# Mutations in an antibody Fv modelled against a Thermosynechococcus UPF0033 protein

The antibody covers a surface of the target, a UPF0033 domain-containing protein from Thermosynechococcus, that is made of a largely polar helix, a neighboring strand region with exposed hydrophobic side chains, and the adjoining loops. All structures and outcomes here come from a predictive model rather than experiment, so real binding may differ.

Target: METLDLRGTPCPLNFVRTKLRLQQLPPQQPLEVWLDAGEPIEQVPDSLRMAGYEVLRIEPRQDYFALQVQRPA

Starting design: VH: QVQLQQPGAELVKPGASVKLSCKASGYTFTGFYMHWVKQRPGRGLEWIGRIWPNTGLIAYNEKFKSKATLQVDKPSSTAYMQLSSLTSEDSAVYYCARLNLSYGFILDYWGQGTTLTVSS VL: QAVVTQESALTTSPGETVTLTCRSSTGPAALGYSMNWVQEKPDHLFTGLIGGASYRLPGVPARFSGSLIGDKAALTITGGQTEDEAIYFCALRYSVARVFGGGTKLTVL

Predicted complex (target, then binder):
């Protein structure tokens, strides 16, 4: 699974970078994105859903969150 | 078994402060946001704020920003909410509740609430 | 600020299907992750049921389902049971904040 590290990247740049990377992947191929607690994990998943992407899971890590997201079929 | 254990009742005088506790068990305390909710009869539920136990990162409802202070103690897996300058308007049931990000950002487990009575 | 509106009370019978609704003053409940459902039983016993408008939590009976109908979020109990008698709150997530509806008292006779 491809990983995109966006820790330290503020909103909305983290959302934009996620979208750009997803557009380079086939439909239904997951991308794992690393996001900080606070505004990034609380807003980026919603913004992705609004844009039509599929949020598969959110997993807490020690000091960040791992978001799995994909393009729809 | 996820549990959030709160004291059943607190009786305090107007103008005082109180510190309400919420002891978590059955899960990794630092992996979930902890939220606090106020319930008054006929007034429904009001969100007070939330804290990320791992770092202490806090967000408050603006209405409660000068009233409530959220804290955690990681070694004891306990969340705290301090309420200051108490008035009769602060008499309510106060819940802690765990946020589950994996199921649509829902408050999945709740404490049974602490009934706070502010009486002279 | 946003106002979340629910039926104040509904009555059903065991085996019947009942639908509770929830509407936000900020517009349609179109965001699946924005609307959640929780159950309050006596005394002050709260549990989560449905997150993201339709995602049933593990351990929640399959008779509970969530959906979006027009400009409302809906909680449907298919084949309701006497233990389903409770108060049901919907919660709109707005940024990091929660705005709760007034709750629907469901009576099962």
């Amino acid at each position: 699974m491809e990983t995109l590290d966006l820790r330290g990247t503020p909103c909305p740049l983290n959302f934009v970078r996620t979208k750009l990377r997803l557009q380079q992947l086939p439909p239904q191929q997951p991308l794992e994105v690393w996001l900080d607690a606070g505004e990034p994990i609380e807003q980026v998943p919603d913004s992705l859903r609004m844009a039509g992407y599929e949020v598969l899971r959110i997993e807490p890590r020690q000091d960040y969150f791992a978001l799995q997201v994909q393009r729809p079929a | 078994q996820v549990q959030l254990q709160q004291p059943g009742a607190e009786l305090v005088k107007p103008g005082a402060s109180v510190k309400l506790s919420c002891k978590a068990s059955g899960y990794t305390f630092t992996g979930f946001y902890m939220h606090w909710v106020k319930q008054r009869p006929g007034r429904g539920l009001e969100w007070i704020g939330r804290i990320w136990p791992n770092t202490g990162l806090i967000a408050y409802n603006e209405k409660f920003k000068s009233k409530a202070t959220l804290q955690v103690d990681k070694p004891s897996s306990t969340a705290y909410m301090q309420l200051s300058s108490l008035t009769s308007e602060d008499s309510a049931v106060y819940y802690c509740a765990r946020l589950n990000l994996s199921y649509g950002f829902i408050l999945d487990y709740w404490g049974q609430g602490t009934t706070l009575t502010v009486s002279s | 600020q946003a106002v979340v509106t629910q039926e104040s009370a509904l009555t059903t019978s065991p085996g019947e299907t009942v639908t509770l609704t929830c509407r936000s003053s900020t517009g349609p409940a179109a965001l699946g992750y924005s609307m959640n459902w929780v159950q309050e039983k006596p005394d002050h016993l709260f549990t989560g049921l449905i997150g993201g408008a339709s995602y049933r939590l593990p351990g929640v009976p399959a008779r509970f389902s969530g959906s979006l109908i027009g400009d409302k979020a809906a909680l449907t109990i298919t084949g309701g049971q006497t233990e389903d008698e409770a108060i049901y709150f919907c919660a709109l997530r707005y940024s990091v904040a929660r705005v709760f509806g007034g709750g629907t008292k469901l009576t099962v006779l």

Residues are numbered sequentially along each chain, without an antibody numbering scheme. In the starting design, heavy-chain loops cover target Ala37, Ile41, Ile58 and Phe65 and form hydrogen bonds to the target backbone. Along the helix, heavy-chain Arg50 pairs with target Glu42, light-chain Arg93 pairs with target Asp46, and the first light-chain loop reaches target Arg49 and Met50. Each candidate is built from, and compared with, the best design so far, called the working design.

## Heavy-chain S102N and light-chain V96T

The candidate with heavy-chain S102N and light-chain V96T scores above the starting design and becomes the working design. Heavy-chain Ser102, in CDR-H3, forms a hydrogen bond to the backbone of target Ile58. The larger Asn102 keeps that bond and also rests against the isoleucine.

In CDR-L3, light-chain Thr96 touches target Glu42 as the valine does, but with a hydroxyl that may better suit a charged neighbor. Heavy-chain Phe105 also gains contact with Glu42. The benefit cannot be assigned to either mutation alone.

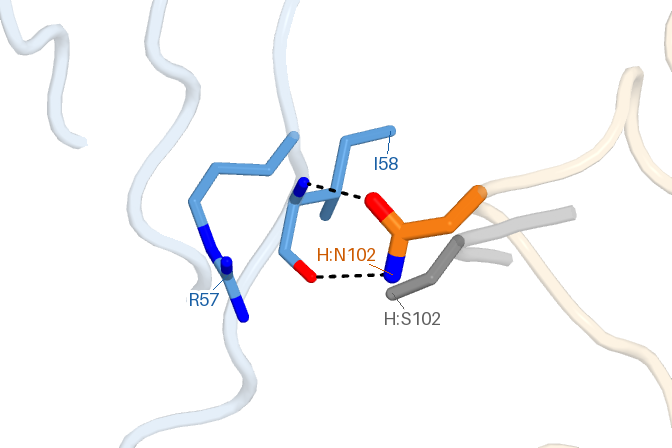
Heavy-chain S102N beside target Arg57 and Ile58, with the old side chain in gray, the new one in orange and the target residues in blue. Dashes in these pictures mark polar contacts in a single prediction; the text follows the consensus of the predictions, so the two can differ.

## Heavy-chain R50K with light-chain Y55D and T96Y

Combining heavy-chain R50K with light-chain Y55D and T96Y leaves predicted binding about the same, and none of them is kept. Heavy-chain Lys50 preserves the salt bridge to target Glu42. Light-chain Tyr55 only grazes target Arg49, and Asp55 makes no lasting contact.

Light-chain Tyr96 reaches farther than threonine, adding hydrogen bonds and packing with target Glu39 and Gln43. Meanwhile, heavy-chain Tyr33 and Phe105 lose their packing against Glu42, so gains and losses may cancel.

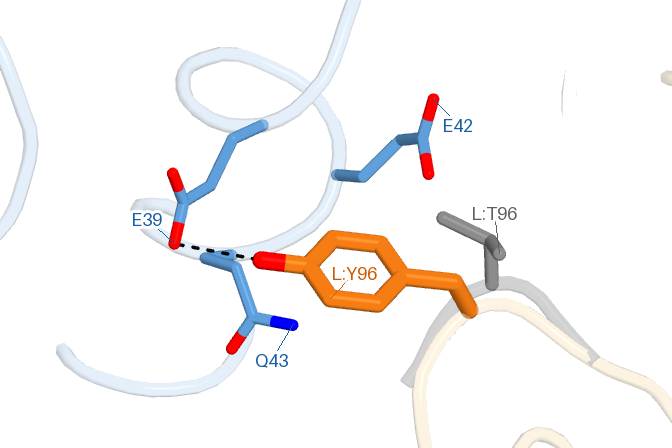
Light-chain T96Y with target Glu39, Glu42 and Gln43.

## Heavy-chain L101V

Heavy-chain L101V is computed to be unfavorable and is dropped. Leu101, in CDR-H3, lies against both target Ile58 and Phe65, whereas the shorter valine reaches only Ile58. Heavy-chain Leu57 also loses touch with target Ala37. Light-chain Arg93 gains a hydrogen bond to the backbone of target Glu42, but this apparently does not compensate for the poorer coverage of hydrophobic surface.

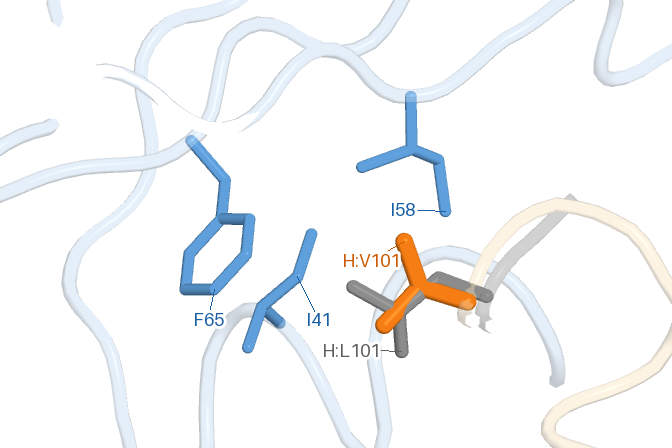
Heavy-chain L101V with target Ile41, Ile58 and Phe65.

## Heavy-chain R50A and L57I with light-chain R93M

With heavy-chain R50A and L57I and light-chain R93M, the antibody is far less likely to bind, by the model, and the working design stands. No reliable binding arrangement emerges, so the new contacts cannot be described.

In the working design, the two arginines form salt bridges with target Glu42 and Asp46, and heavy-chain Leu57 contacts target Ala37. Alanine and methionine cannot pair with a carboxylate. Losing both charge pairs is a plausible cause, although this candidate does not separate that loss from the change at position 57.

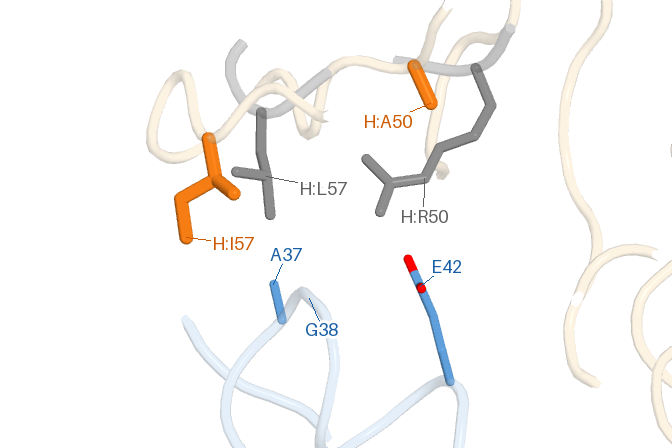
Heavy-chain L57I and R50A with target Ala37, Gly38 and Glu42.

## Light-chain Y33R

Light-chain Y33R scores about level with the working design and is not adopted. Tyr33, in CDR-L1, lies against target Arg49 and Met50, and the arginine retains only the Arg49 contact. Neither losing Met50 nor bringing a positive side chain next to Arg49 has a clear net cost, which suggests a tolerant site.

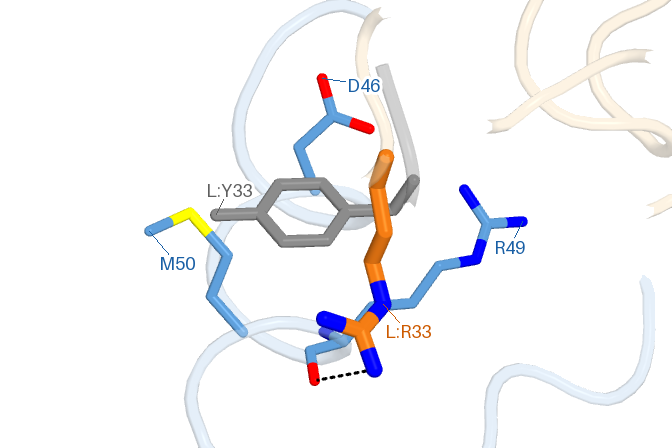
Light-chain Y33R with target Asp46, Arg49 and Met50.

## Heavy-chain L101F

Heavy-chain L101F is predicted to boost binding and enters the working design. Phenylalanine keeps the leucine's contacts with target Ile58 and Phe65 and extends to target Ile41, bridging the strand region and the helix.

Nearby, heavy-chain Tyr33 loses contact with target Phe65, and heavy-chain Phe105 with target Glu42 and Pro45. Even so, the ranking at position 101 runs from valine through leucine to phenylalanine, suggesting that fuller coverage of this hydrophobic patch outweighs those losses.

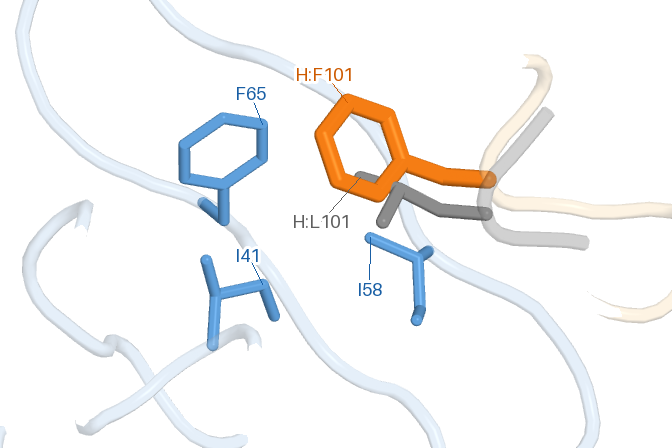
Heavy-chain L101F with target Ile41, Ile58 and Phe65.

## Light-chain Y33L

The model finds little difference with light-chain Y33L, so tyrosine stays. In the current working design, the tyrosine touches target Asp46 and Arg49. Leucine touches Arg49 and Met50 instead, and heavy-chain Phe105 picks up target Ile41. An aromatic ring appears unnecessary at this end of the helix.

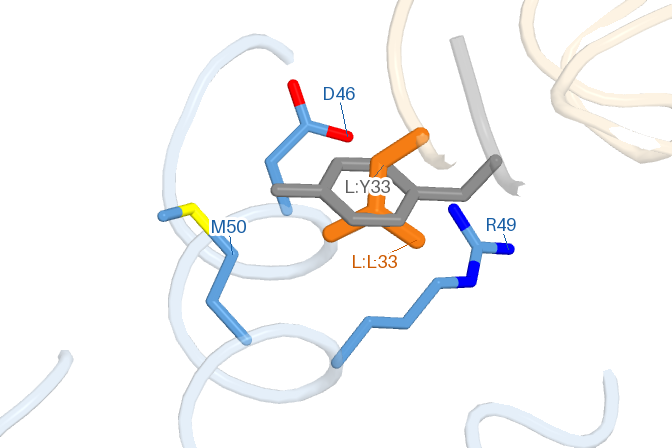
Light-chain Y33L with target Asp46, Arg49 and Met50.

## Heavy-chain W52Y

Heavy-chain W52Y is computed to be favorable and is carried forward. Trp52, in CDR-H2, contacts target Ala37, Asp63 and Phe65. Tyrosine keeps the hydrophobic partners and gives up Asp63, while heavy-chain Phe105 regains target Pro45. The smaller ring may fit more easily between the target loops, but the contacts do not fully explain the gain.

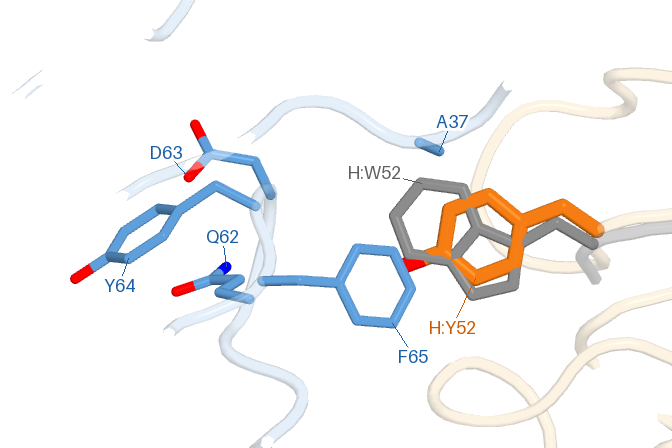
Heavy-chain W52Y with target Ala37, Gln62, Asp63, Tyr64 and Phe65.

## Heavy-chain G31D, T55I and I58V

Together, heavy-chain G31D, T55I and I58V make the antibody more likely to bind, by the model, and all three join the working design. Gly31, in CDR-H1, only brushes target Pro60 and Phe65, whereas Asp31 supplies a side chain that rests against Pro60.

Heavy-chain positions 55 and 58 have no consistent target contact before or after mutation. The Pro60 contact is the visible change, but an indirect effect on the shape of CDR-H2 is also possible.

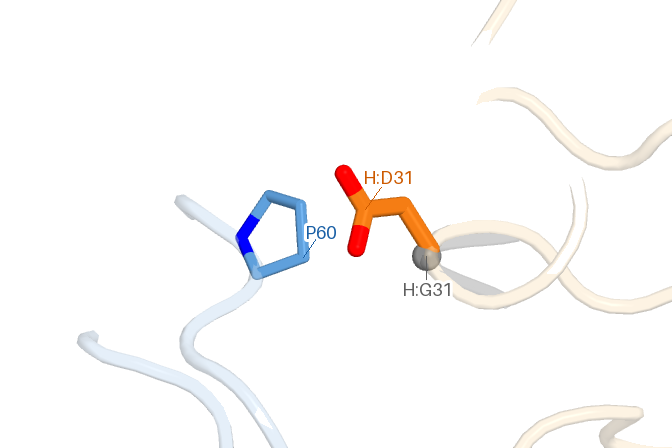
Heavy-chain G31D with target Pro60.

## Light-chain Y33I

Light-chain Y33I is computed to be roughly neutral and is not retained. The tyrosine now contacts target Asp46, Arg49 and Met50, and isoleucine reaches the same residues. As with arginine and leucine, a quite different side chain serves about equally well here.

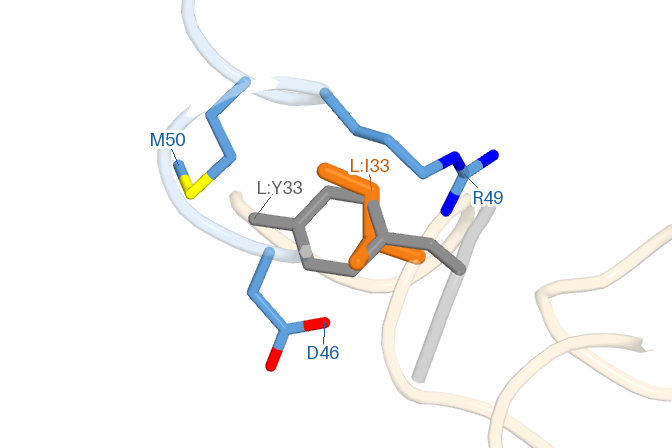
Light-chain Y33I with target Asp46, Arg49 and Met50.

## Heavy-chain F101L and light-chain Y33H

The pairing of heavy-chain F101L and light-chain Y33H scores below the working design and is set aside. Returning to leucine removes the contact with target Ile41, although heavy-chain Tyr33 regains target Phe65. Light-chain His33 keeps target Arg49 and Met50 but loses Asp46.

The reversion is the likelier cause, since phenylalanine outranks leucine when that change is tested alone and light-chain position 33 tolerates other replacements. A cost from histidine cannot be excluded.

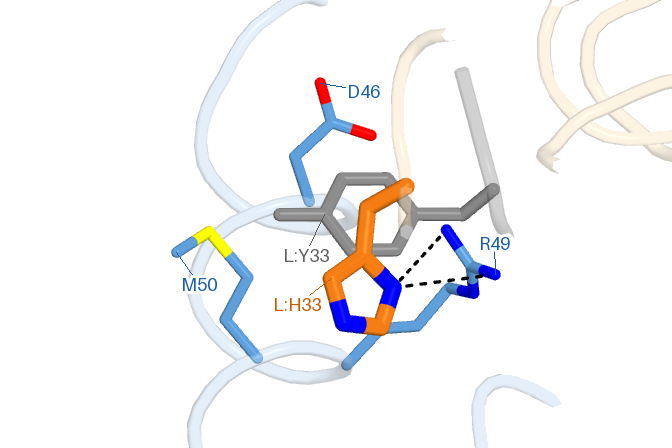
Light-chain Y33H with target Asp46, Arg49 and Met50.

## Heavy-chain L57P

Heavy-chain L57P is predicted to diminish binding, and leucine remains. Leu57, in CDR-H2, sits against target Ala37, while proline makes no persistent contact with the target. The loss of this small hydrophobic contact probably contributes, and proline's constrained backbone may also disturb the antibody loop.

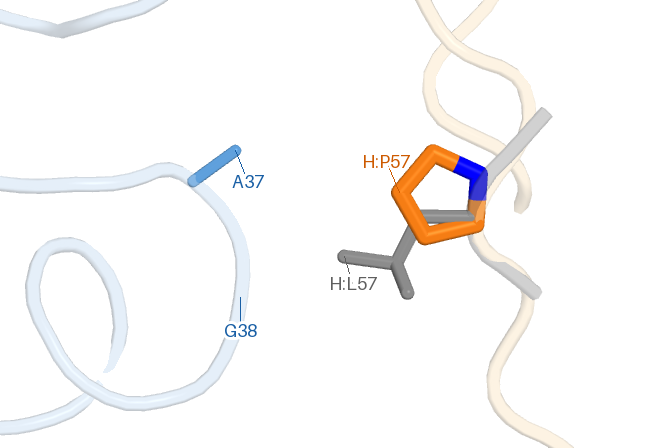
Heavy-chain L57P with target Ala37 and Gly38.

## Heavy-chain D31T and Y33F

A candidate carrying heavy-chain D31T and Y33F scores far below the working design and is discarded. Thr31 keeps the contact that aspartate makes with target Pro60. Phe33 lies against target Glu42 and Phe65, but without a hydroxyl it loses the tyrosine's hydrogen bonds to Glu42 and the backbone of target Gly38.

Other hydrogen bonds shift as well. Light-chain Thr96 replaces light-chain Ser95 as a partner of Glu42, and heavy-chain Tyr52 gains a bond to the backbone of target Gln62. The missing hydroxyl is the most plausible explanation for the decline, though neither mutation is tested alone.

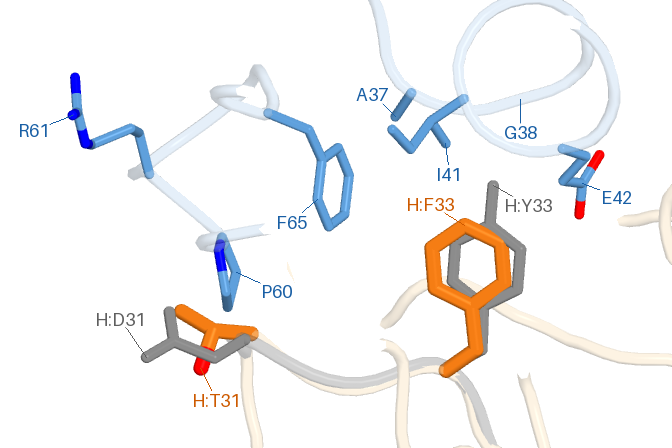
Heavy-chain Y33F and D31T with target Ala37, Gly38, Ile41, Glu42, Pro60, Arg61 and Phe65.

## Heavy-chain L57E

Heavy-chain L57E is computed to be strongly unfavorable and is not kept. Glutamate gives up the leucine's contact with target Ala37 and places a negative charge near target Glu42. Heavy-chain Tyr33 gains contact with target Phe65, with no evident rescue. Both proline and glutamate lose Ala37, so charge repulsion may explain why glutamate carries the larger penalty.

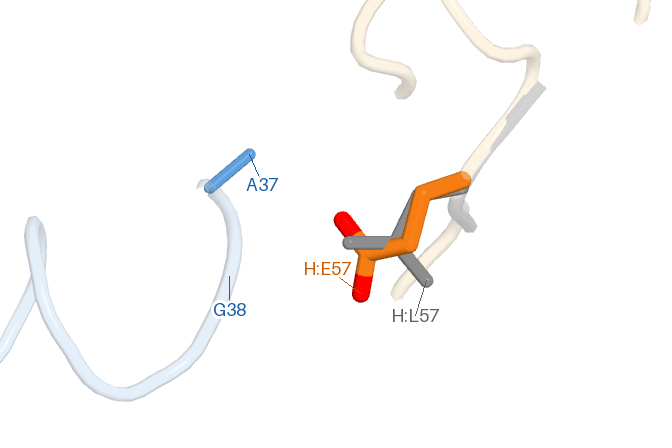
Heavy-chain L57E with target Ala37 and Gly38.

## Light-chain R93N

Light-chain R93N leaves the antibody less likely to bind, by the model, so arginine is retained. Arg93, in CDR-L3, forms a salt bridge with target Asp46 while lying close to the like-charged target Arg49. The shorter, neutral asparagine has no stable target contact, and heavy-chain Asn102 gains packing against target Ile58. The salt bridge appears to be worth more than any relief of repulsion from Arg49.

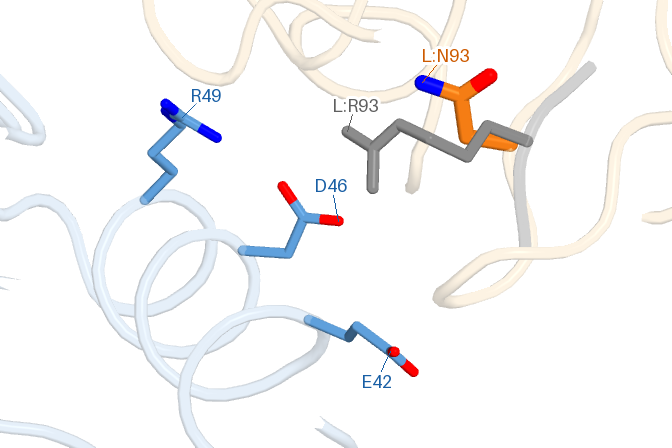
Light-chain R93N with target Glu42, Asp46 and Arg49.

## Heavy-chain N102Y

Heavy-chain N102Y is predicted to diminish binding sharply and is rejected. Tyrosine rests against target Ile58 but loses the backbone hydrogen bond that both serine and asparagine make. The adjacent heavy-chain Phe101 also loses target Ile41. The bulky ring may therefore both remove a polar anchor and shift its neighbor within the hydrophobic patch.

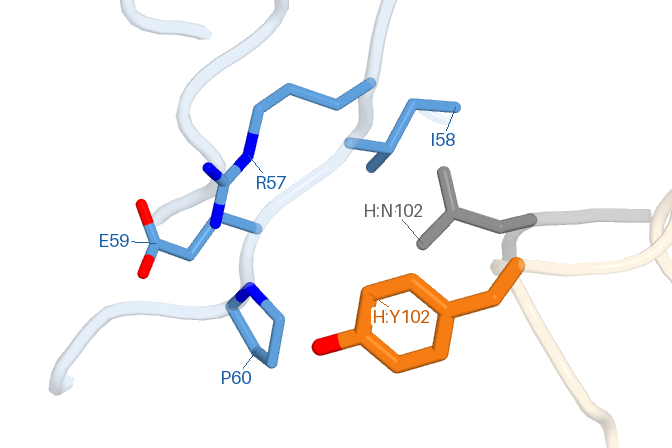
Heavy-chain N102Y with target Arg57, Ile58, Glu59 and Pro60.

## Final design

The best design overall carries heavy-chain G31D, W52Y, T55I, I58V, L101F and S102N, together with light-chain V96T. It scores far above the starting design, and its interface is predicted with confidence.

Final design: VH: QVQLQQPGAELVKPGASVKLSCKASGYTFTDFYMHWVKQRPGRGLEWIGRIYPNIGLVAYNEKFKSKATLQVDKPSSTAYMQLSSLTSEDSAVYYCARLNFNYGFILDYWGQGTTLTVSS VL: QAVVTQESALTTSPGETVTLTCRSSTGPAALGYSMNWVQEKPDHLFTGLIGGASYRLPGVPARFSGSLIGDKAALTITGGQTEDEAIYFCALRYSTARVFGGGTKLTVL

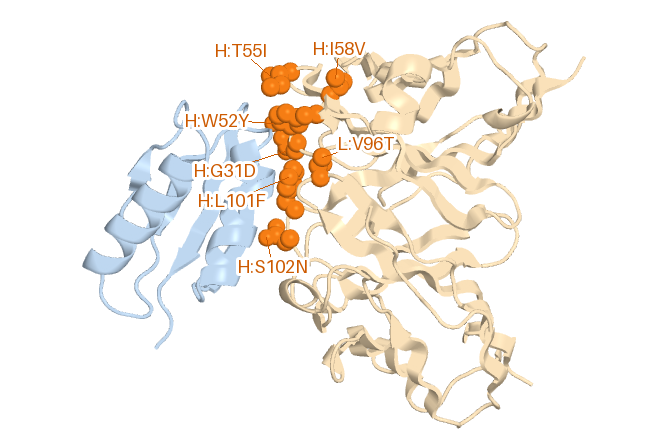
The whole final complex, with the target in pale blue, the antibody in pale orange and the side chains that differ from the start as orange spheres.

## What the target wants from a binder

The predictions favor a large hydrophobic side chain across target Ile41, Ile58 and Phe65, best supplied among those tried by phenylalanine at heavy-chain 101. Around it, they favor tyrosine over tryptophan at heavy-chain 52 and leucine at heavy-chain 57, both against target Ala37. Heavy-chain Phe105 covers target Pro45 and Ile58, and heavy-chain Asn54 bonds to the backbone of target Gln62, though neither is varied.

The favored designs also keep a compact polar residue at heavy-chain 102 for the backbone of target Ile58, and a tyrosine at heavy-chain 33 whose hydroxyl reaches target Gly38 and Glu42. They meet the acidic helix with positive charge, from heavy-chain 50 at Glu42 and from light-chain 93 at Asp46. Light-chain 33, facing target Arg49 and Met50, accepts varied side chains with little predicted effect.

The changes to avoid, by the model, are a smaller side chain at heavy-chain 101, a bulky ring at heavy-chain 102, proline or especially glutamate at heavy-chain 57, removal of the salt bridges and, probably, loss of the heavy-chain Tyr33 hydroxyl.